# Side-chain changes in a nanobody directed at a VRR-NUC domain protein

A protein surface built from helices, strands and loops poses a mixed chemical problem: a binder has to cover its nonpolar side chains while leaving charged groups and exposed backbone with partners or with access to water. Here that surface belonged to a VRR-NUC domain-containing protein from Bacillota, and the binder was a nanobody. All structures and effects described were computed by prediction rather than measured.

Target sequence: MKAPSESAEQIELFRWAGYSRGKYPELELMHHIPNGGKRSEIEAARFKREGVLAGVSDIFLPVARGKYHGLYIEMKAQKGKVSDHQKWWIEEVTKQGYLAEVCYGWEMAKDVIVNYLEVTL

Starting nanobody: QVQLQESGGGLVQAGGSLRLSCAASGRTSSINSMGWFRQAPGKEREFVATIRLDIGLAYYTDSVKGRFTISRDNAKNTVYLQMNSLKPDDTAVYYCAANKAAAVLAPNEENYDYWGQGTQVTVSS

Predicted starting complex, target first:
Amino acid sequence: MKAPSESAEQIELFRWAGYSRGKYPELELMHHIPNGGKRSEIEAARFKREGVLAGVSDIFLPVARGKYHGLYIEMKAQKGKVSDHQKWWIEEVTKQGYLAEVCYGWEMAKDVIVNYLEVTL
Amino acid sequence: QVQLQESGGGLVQAGGSLRLSCAASGRTSSINSMGWFRQAPGKEREFVATIRLDIGLAYYTDSVKGRFTISRDNAKNTVYLQMNSLKPDDTAVYYCAANKAAAVLAPNEENYDYWGQGTQVTVSS
């Protein structure tokens, strides 16, 4: 049938994270940053005034490892494209000492997260 | 300017192994990741594997997982692709590629700034 949507991939990742908290307790800190979605013009204006920033990655793991202050993940479906705003965000947080990565599907994101948590620096 | 030079290609029988090397020279401090693509006759070039040079995080296309291993030697500015259990379908020209971008495990060739000339790998049955 159809390939999973970006939302479906993100849901599966958080399902895995919930299951895996016994092995990786740090996953309790991982959370979605809800930047998008359909909104009325009034809601969009309010969120902008409240500080919504275009391009911010979908997922943040605020757990330090080695020289990195945390991990940002931009989740994509298999054929998803990275916008210019997303590229800008990734570049800027990398300059600030965060690891950031674009992940195509939940299994790639899982592998990135596990590797990040297991880095010995 | 960065130059990439592949080596280690050749002819091998199915089930055999080869190790490709890619040495980077020039302004190598600007490179964030290196990887491998391959192009079989009559097909588009496809992603094989990539590695972040800073932390050694690697990503592989599905068809090579478990058989290929990418590794790095930062002191030599070199990455390696260890190819085991080779199949005739692995026959291709293998290209080394390097990426300056901050988010670097992208499997898409448009994200790679520098390319080698390619090395032929031929797997006979």

Residues are numbered sequentially along each chain, not by an antibody scheme. In the starting model, the binder's CDR2 loop lay against target Y68, L99, M108, V112 and N115, and its CDR3 loop against target I90, E101 and Y104. Every change was made in the binder, starting from the running best.

## Trial 1

Once D54->G + V104->L + L105->I was made, the binder was predicted to grip the target far more loosely than the starting design. In CDR2, D54 had hydrogen-bonded to target Y68, while V104 and L105 in CDR3 had formed backbone hydrogen bonds with target E101. The variant could not be placed reliably on the target. Losing the carboxylate or reshaping the side chains beside those backbone bonds may have been responsible.

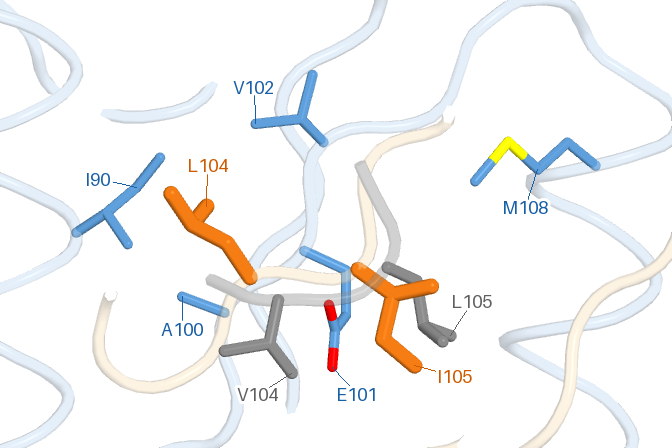
Binder changes L105->I + V104->L near target I90, E101 and M108, with old side chains gray, new ones orange and target residues blue. Only one of the repeated predictions is pictured each time, with dashes for its possible hydrogen bonds; the description keeps to bonds found in a majority of the models.

## Trial 2

Y59->F + V104->I + P107->D rendered predicted binding far weaker than that of the running best. Binder Y59 had rested against target M108, and binder P107 against target Y104. No dependable bound structure emerged. A charge in place of a ring beside an aromatic face was a plausible liability, although its effect could not be separated from the other two.

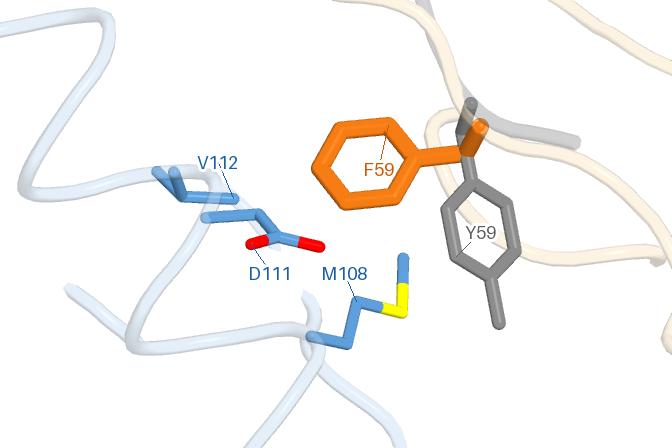
Binder change Y59->F beside target M108, D111 and V112.

## Trial 3

N108->L was evaluated and was predicted to bind about as strongly as the running best. This CDR3 asparagine had only grazed target Y104, whereas leucine settled against it. Elsewhere, binder I55 shifted from target L99 to V119, binder D54 leaned on target Y68, and binder A58 gained a backbone hydrogen bond to target N115. The added contact brought no net benefit, and the change was not kept.

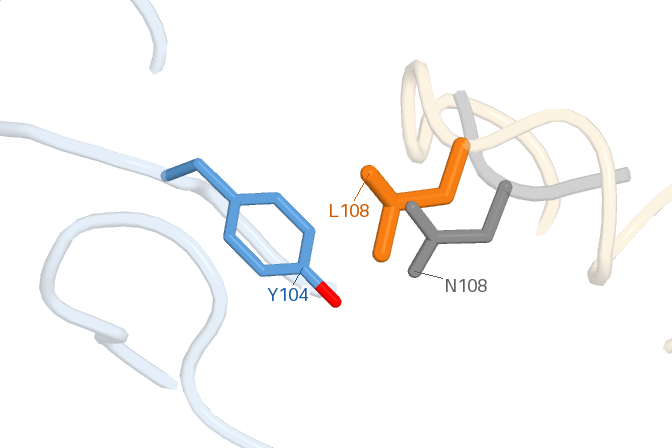
Binder change N108->L beside target Y104.

## Trial 4

The binder was changed by R52->Y + L57->I + L105->A, and a large impairment of predicted binding followed. R52 had lain against target L99, L57 against target V112 and N115, and L105 against target E101. The new binding geometry was uncertain. Alanine removed most of a contacting side chain, which may have left a gap, but no single change was isolated.

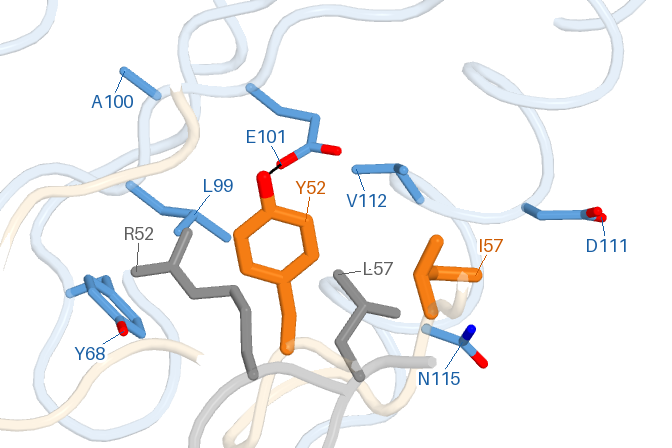
Binder changes R52->Y + L57->I near target Y68, L99, V112 and N115.

## Trial 5

Adding D54->N + N108->Y made predicted binding weaker. Binder D54 had hydrogen-bonded to target Y68, and binder N108 had brushed target Y104. With no reliable placement of the variant, the cause remained open: the neutral amide may have been a poorer acceptor, or the tyrosine difficult to accommodate.

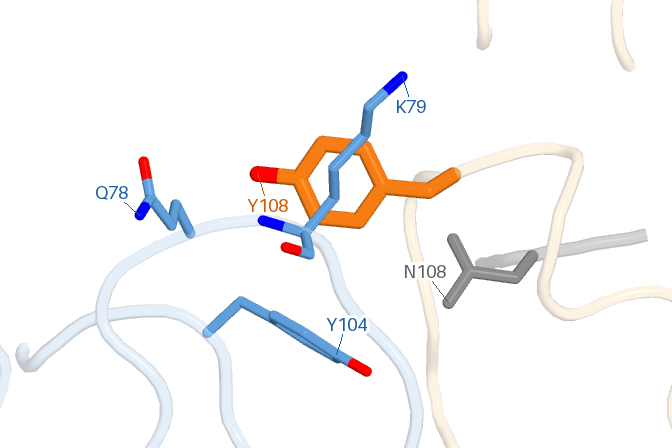
Binder change N108->Y near target Q78, K79 and Y104.

## Trial 6

Under L57->Q + Y59->F + P107->I, computed affinity fell sharply. Binder L57 and Y59 had covered the target helix bearing M108, V112 and N115, while binder P107 had met target Y104. The model found no convincing arrangement for the variant. Glutamine brought polarity to a partly nonpolar patch and isoleucine removed proline's backbone restraint, either of which could have been costly.

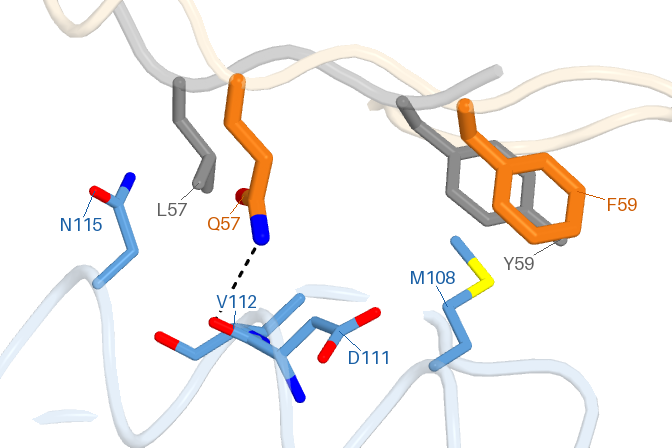
Binder changes L57->Q + Y59->F beside target M108, D111, V112 and N115.

## Trial 7

Once R52->S + I55->T was made, the binder was expected to hold the target more loosely than the running best, which was still the starting design. Both original CDR2 residues had touched target L99, and I55 had also touched target Y68. Smaller polar side chains probably covered this patch less well, though the new complex was too uncertain to confirm it.

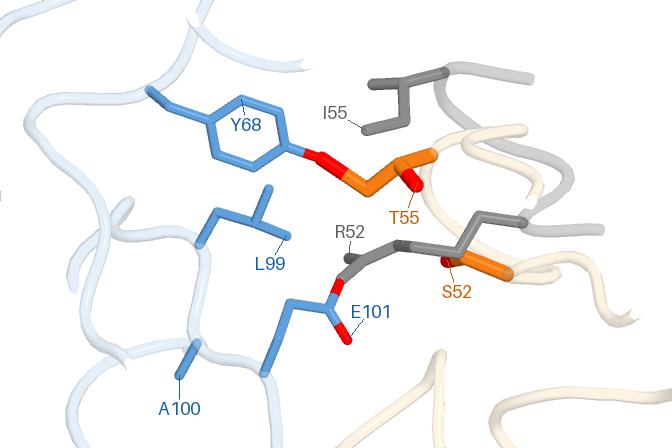
Binder changes I55->T + R52->S near target Y68, L99 and E101.

## Trial 8

L57->I + N108->R rendered the binder more potent in predicted binding, and it became the running best. I57 stayed against target N115 and exchanged target V112 for Y116. Where asparagine had scarcely reached target Y104, R108 lay against the ring and hydrogen-bonded to the backbone of target Q78 and G80.

Arginine seemed well suited here, since its long chain can cover an aromatic face while its tip donates bonds to loop carbonyls. Leucine had offered only the covering in trial 3, where the same shifts at binder I55 and A58 occurred without benefit. A contribution from I57 could not be excluded.

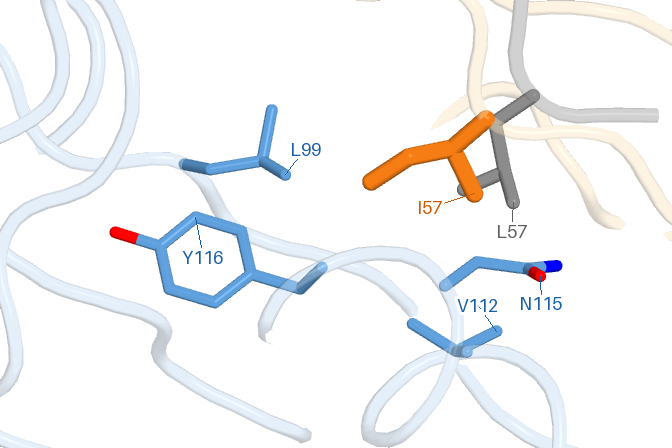
Binder change L57->I among target L99, V112, N115 and Y116.

## Trial 9

A58->L was evaluated, bound more strongly in the model and was carried forward. This CDR2 position kept its backbone hydrogen bond to target N115, and the longer side chain now rested on that residue too. Binder R52 gained a hydrogen bond to target Y68, binder D54 a salt bridge to target K67, and binder L105 a contact with target V112. The single change may thus have helped seat both loops.

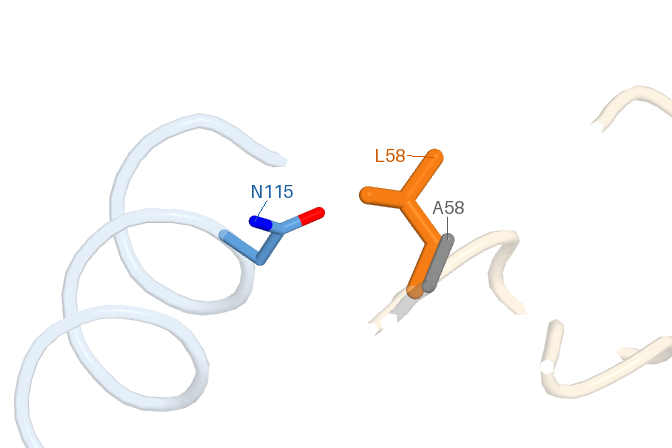
Binder change A58->L beside target N115.

## Trial 10

The binder was changed by I55->Y + I57->W, and computed binding was severely impaired. Position 55 left target Y68 and V119 for L99, while position 57 traded target Y116 for V112. Binder R52, D54 and L58 also lost their close fit against target L99, Y68 and N115, respectively. Together, the two aromatic rings appeared too bulky for CDR2 to sit as before.

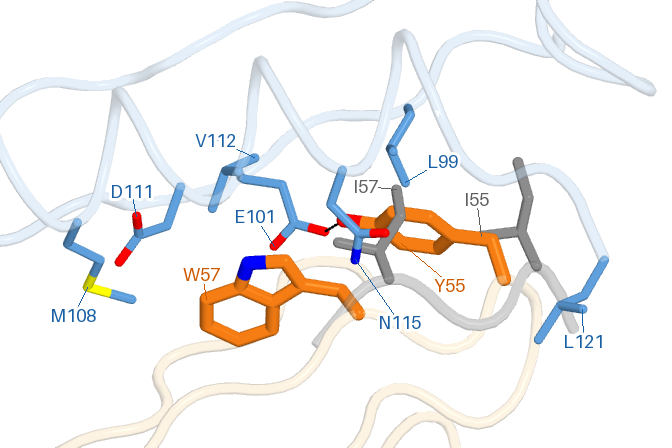
Binder changes I55->Y + I57->W near target L99, V112 and N115.

## Trial 11

Adding I57->D + P107->A made predicted binding much weaker. Binder I57 had contacted target N115 and Y116, and binder P107 target Y104 and M108. No trustworthy complex resulted. Burying a carboxylate against the helix would probably have carried a desolvation cost, and alanine offered less surface and rigidity than proline.

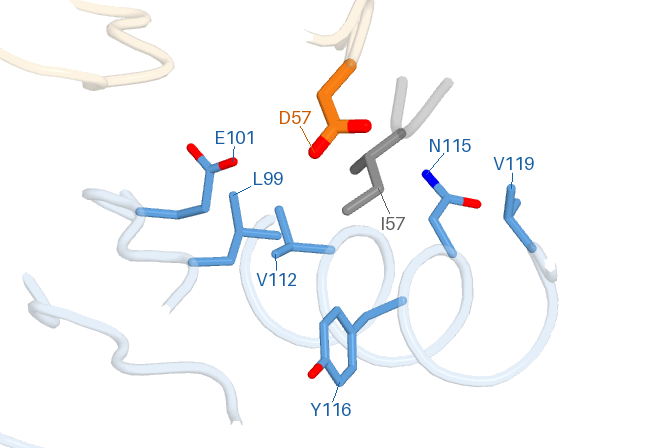
Binder change I57->D among target L99, V112, N115 and Y116.

## Trial 12

Under D54->N + Y59->F + L105->I, modelled affinity dropped steeply, and the binder's position became uncertain. Although conservative, all three changes fell on contacting residues. D54 lost the charge that had paired with target K67, Y59 lost its hydroxyl at a site touching target M108 and D111, and L105 changed its branching beside target E101 and V112. Each had appeared in an earlier unfavorable combination, but never alone.

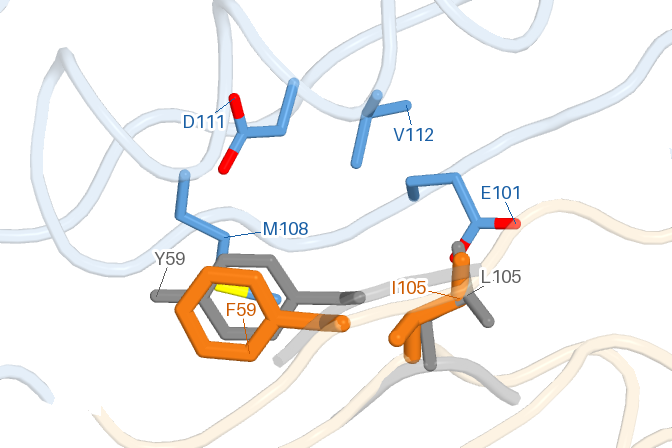
Binder changes L105->I + Y59->F near target E101, M108, D111 and V112.

## Trial 13

Once A102->P + A103->S + V104->T was made in CDR3, the binder was predicted to grip more tightly, and all three changes were kept. Like the alanine before it, P102 lay against target E91 and T94. S103 stayed against target I90 and added hydrogen bonds to target E101 and the backbone of target V102, while T104 preserved the backbone bond to target E101. Hydroxyl groups plausibly suited this strand's polar groups, and proline may have stiffened the loop, but their shares were not resolved.

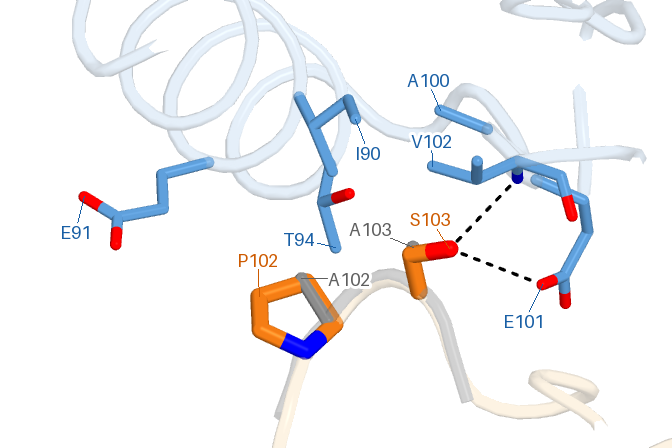
Binder changes A102->P + A103->S near target I90, E91, T94, E101 and V102.

## Trial 14

L58->T left the binder about as potent as the running best in predicted binding, and it was not adopted. The backbone bond to target N115 persisted, while a second hydrogen bond replaced leucine's packing. The two ways of engaging that asparagine appeared roughly equivalent.

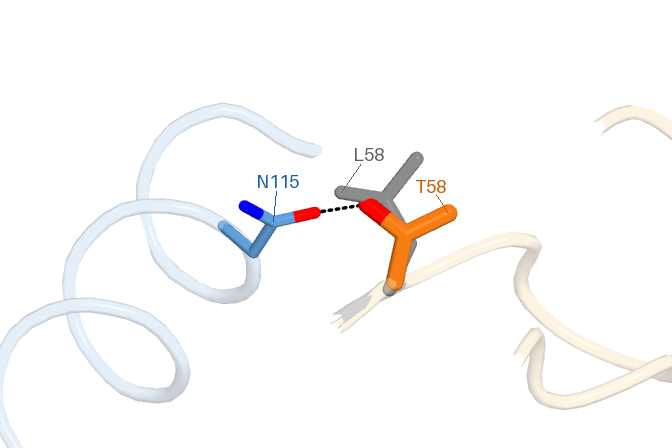
Binder change L58->T beside target N115.

## Trial 15

R52->N + L58->T + A101->S was evaluated, was computed to bind more strongly and became the running best. R52 had made a hydrogen bond to target Y68, a contact with target L99 and a salt bridge to target E101, whereas N52 only skimmed these residues. T58 again hydrogen-bonded to target N115, and binder position 101 made no lasting contact before or after. Binder P102 newly reached target I90.

Because L58->T alone had been neutral, the gain probably involved one or both of the other changes. The contacts did not readily explain it.

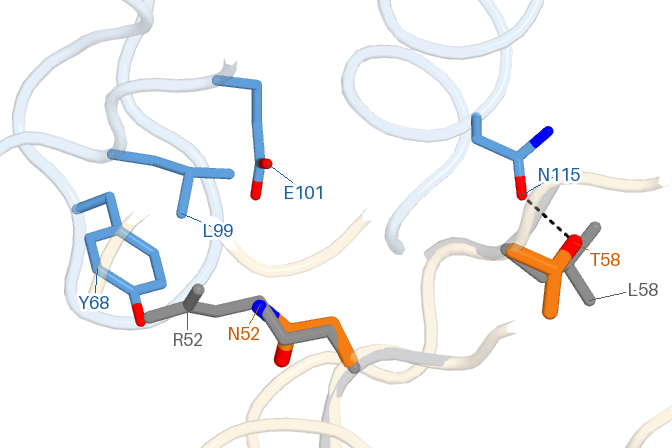
Binder changes R52->N + L58->T near target Y68, L99, E101 and N115.

## Trial 16

The binder was changed by K100->N + P107->V + N111->Q, all in CDR3, and predicted binding suffered greatly. V107 kept proline's contacts with target Y104 and M108, Q111 came into glancing contact with target Y104, and position 100 remained without a steady partner. Binder P102 lost target I90, while binder I57 gained target Y116. These modest differences hardly accounted for the loss, which may have reflected the loop's conformational preferences.

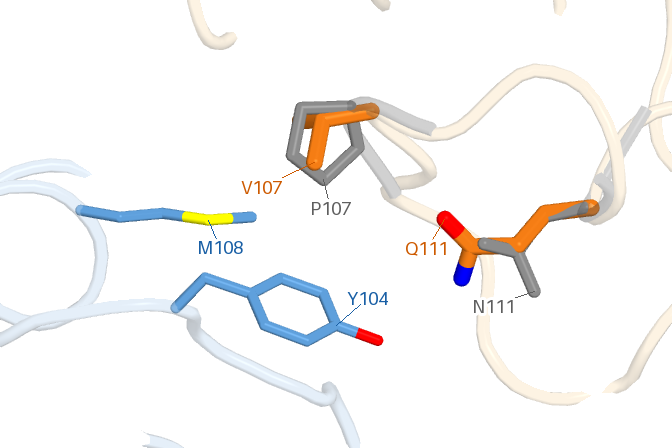
Binder changes P107->V + N111->Q near target Y104 and M108.

## Trial 17

Adding P107->V + N111->Q made predicted binding weaker than that of the running best. Valine again met target Y104 and M108, and glutamine grazed target Y104, so proline's rigidity may have mattered beyond its contacts. The loss was smaller than in trial 16, suggesting that binder K100 was useful in this background despite having no steady target contact.

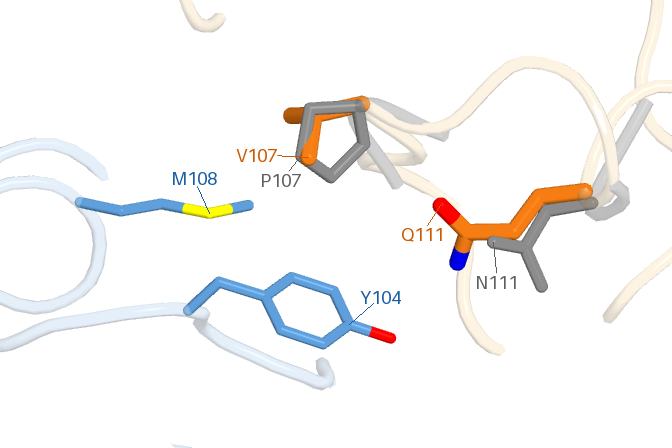
Binder changes P107->V + N111->Q beside target Y104 and M108.

## The final design and what the target favored

The overall best design came from trial 15 and was predicted to bind far better than the start, with a confidently modelled interface. It carried R52->N + L57->I + A58->T + A101->S + A102->P + A103->S + V104->T + N108->R.

Final nanobody: QVQLQESGGGLVQAGGSLRLSCAASGRTSSINSMGWFRQAPGKEREFVATINLDIGITYYTDSVKGRFTISRDNAKNTVYLQMNSLKPDDTAVYYCAANKSPSTLAPREENYDYWGQGTQVTVSS

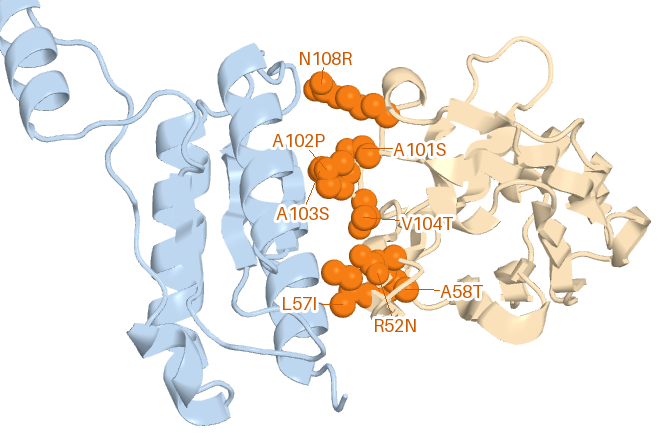
The whole final complex, with the target pale blue, the binder pale orange and side chains that differ from the start shown as orange spheres.

In CDR2, the predictions favored an acid at position 54 for target K67 and Y68, and medium-sized aliphatic residues at 55, against target Y68, Y116 and V119, and at 57, against target N115. Position 58 did best with a side chain that also engaged target N115, either leucine or threonine. Binder Y59 covered target M108 and D111, and framework K65 formed a salt bridge with the latter. Arginine at binder position 52 was dispensable.

In CDR3, they favored proline at 102 against the target helix bearing I90, E91 and T94, small hydroxyl residues at 103 and 104 bonding to the target strand at V102 and E101, and leucine at 105 against target E101 and V112. Binder P107 and R108 both lay against target Y104, with the arginine reaching the backbone of target Q78 and G80.

The predictions disfavored paired aromatics at binder positions 55 and 57, polar or acidic replacements there, and variants that replaced D54, Y59, L105 or P107, even conservatively. All of these losses came from combined changes, so they marked positions to treat cautiously without establishing the cost of each substitution.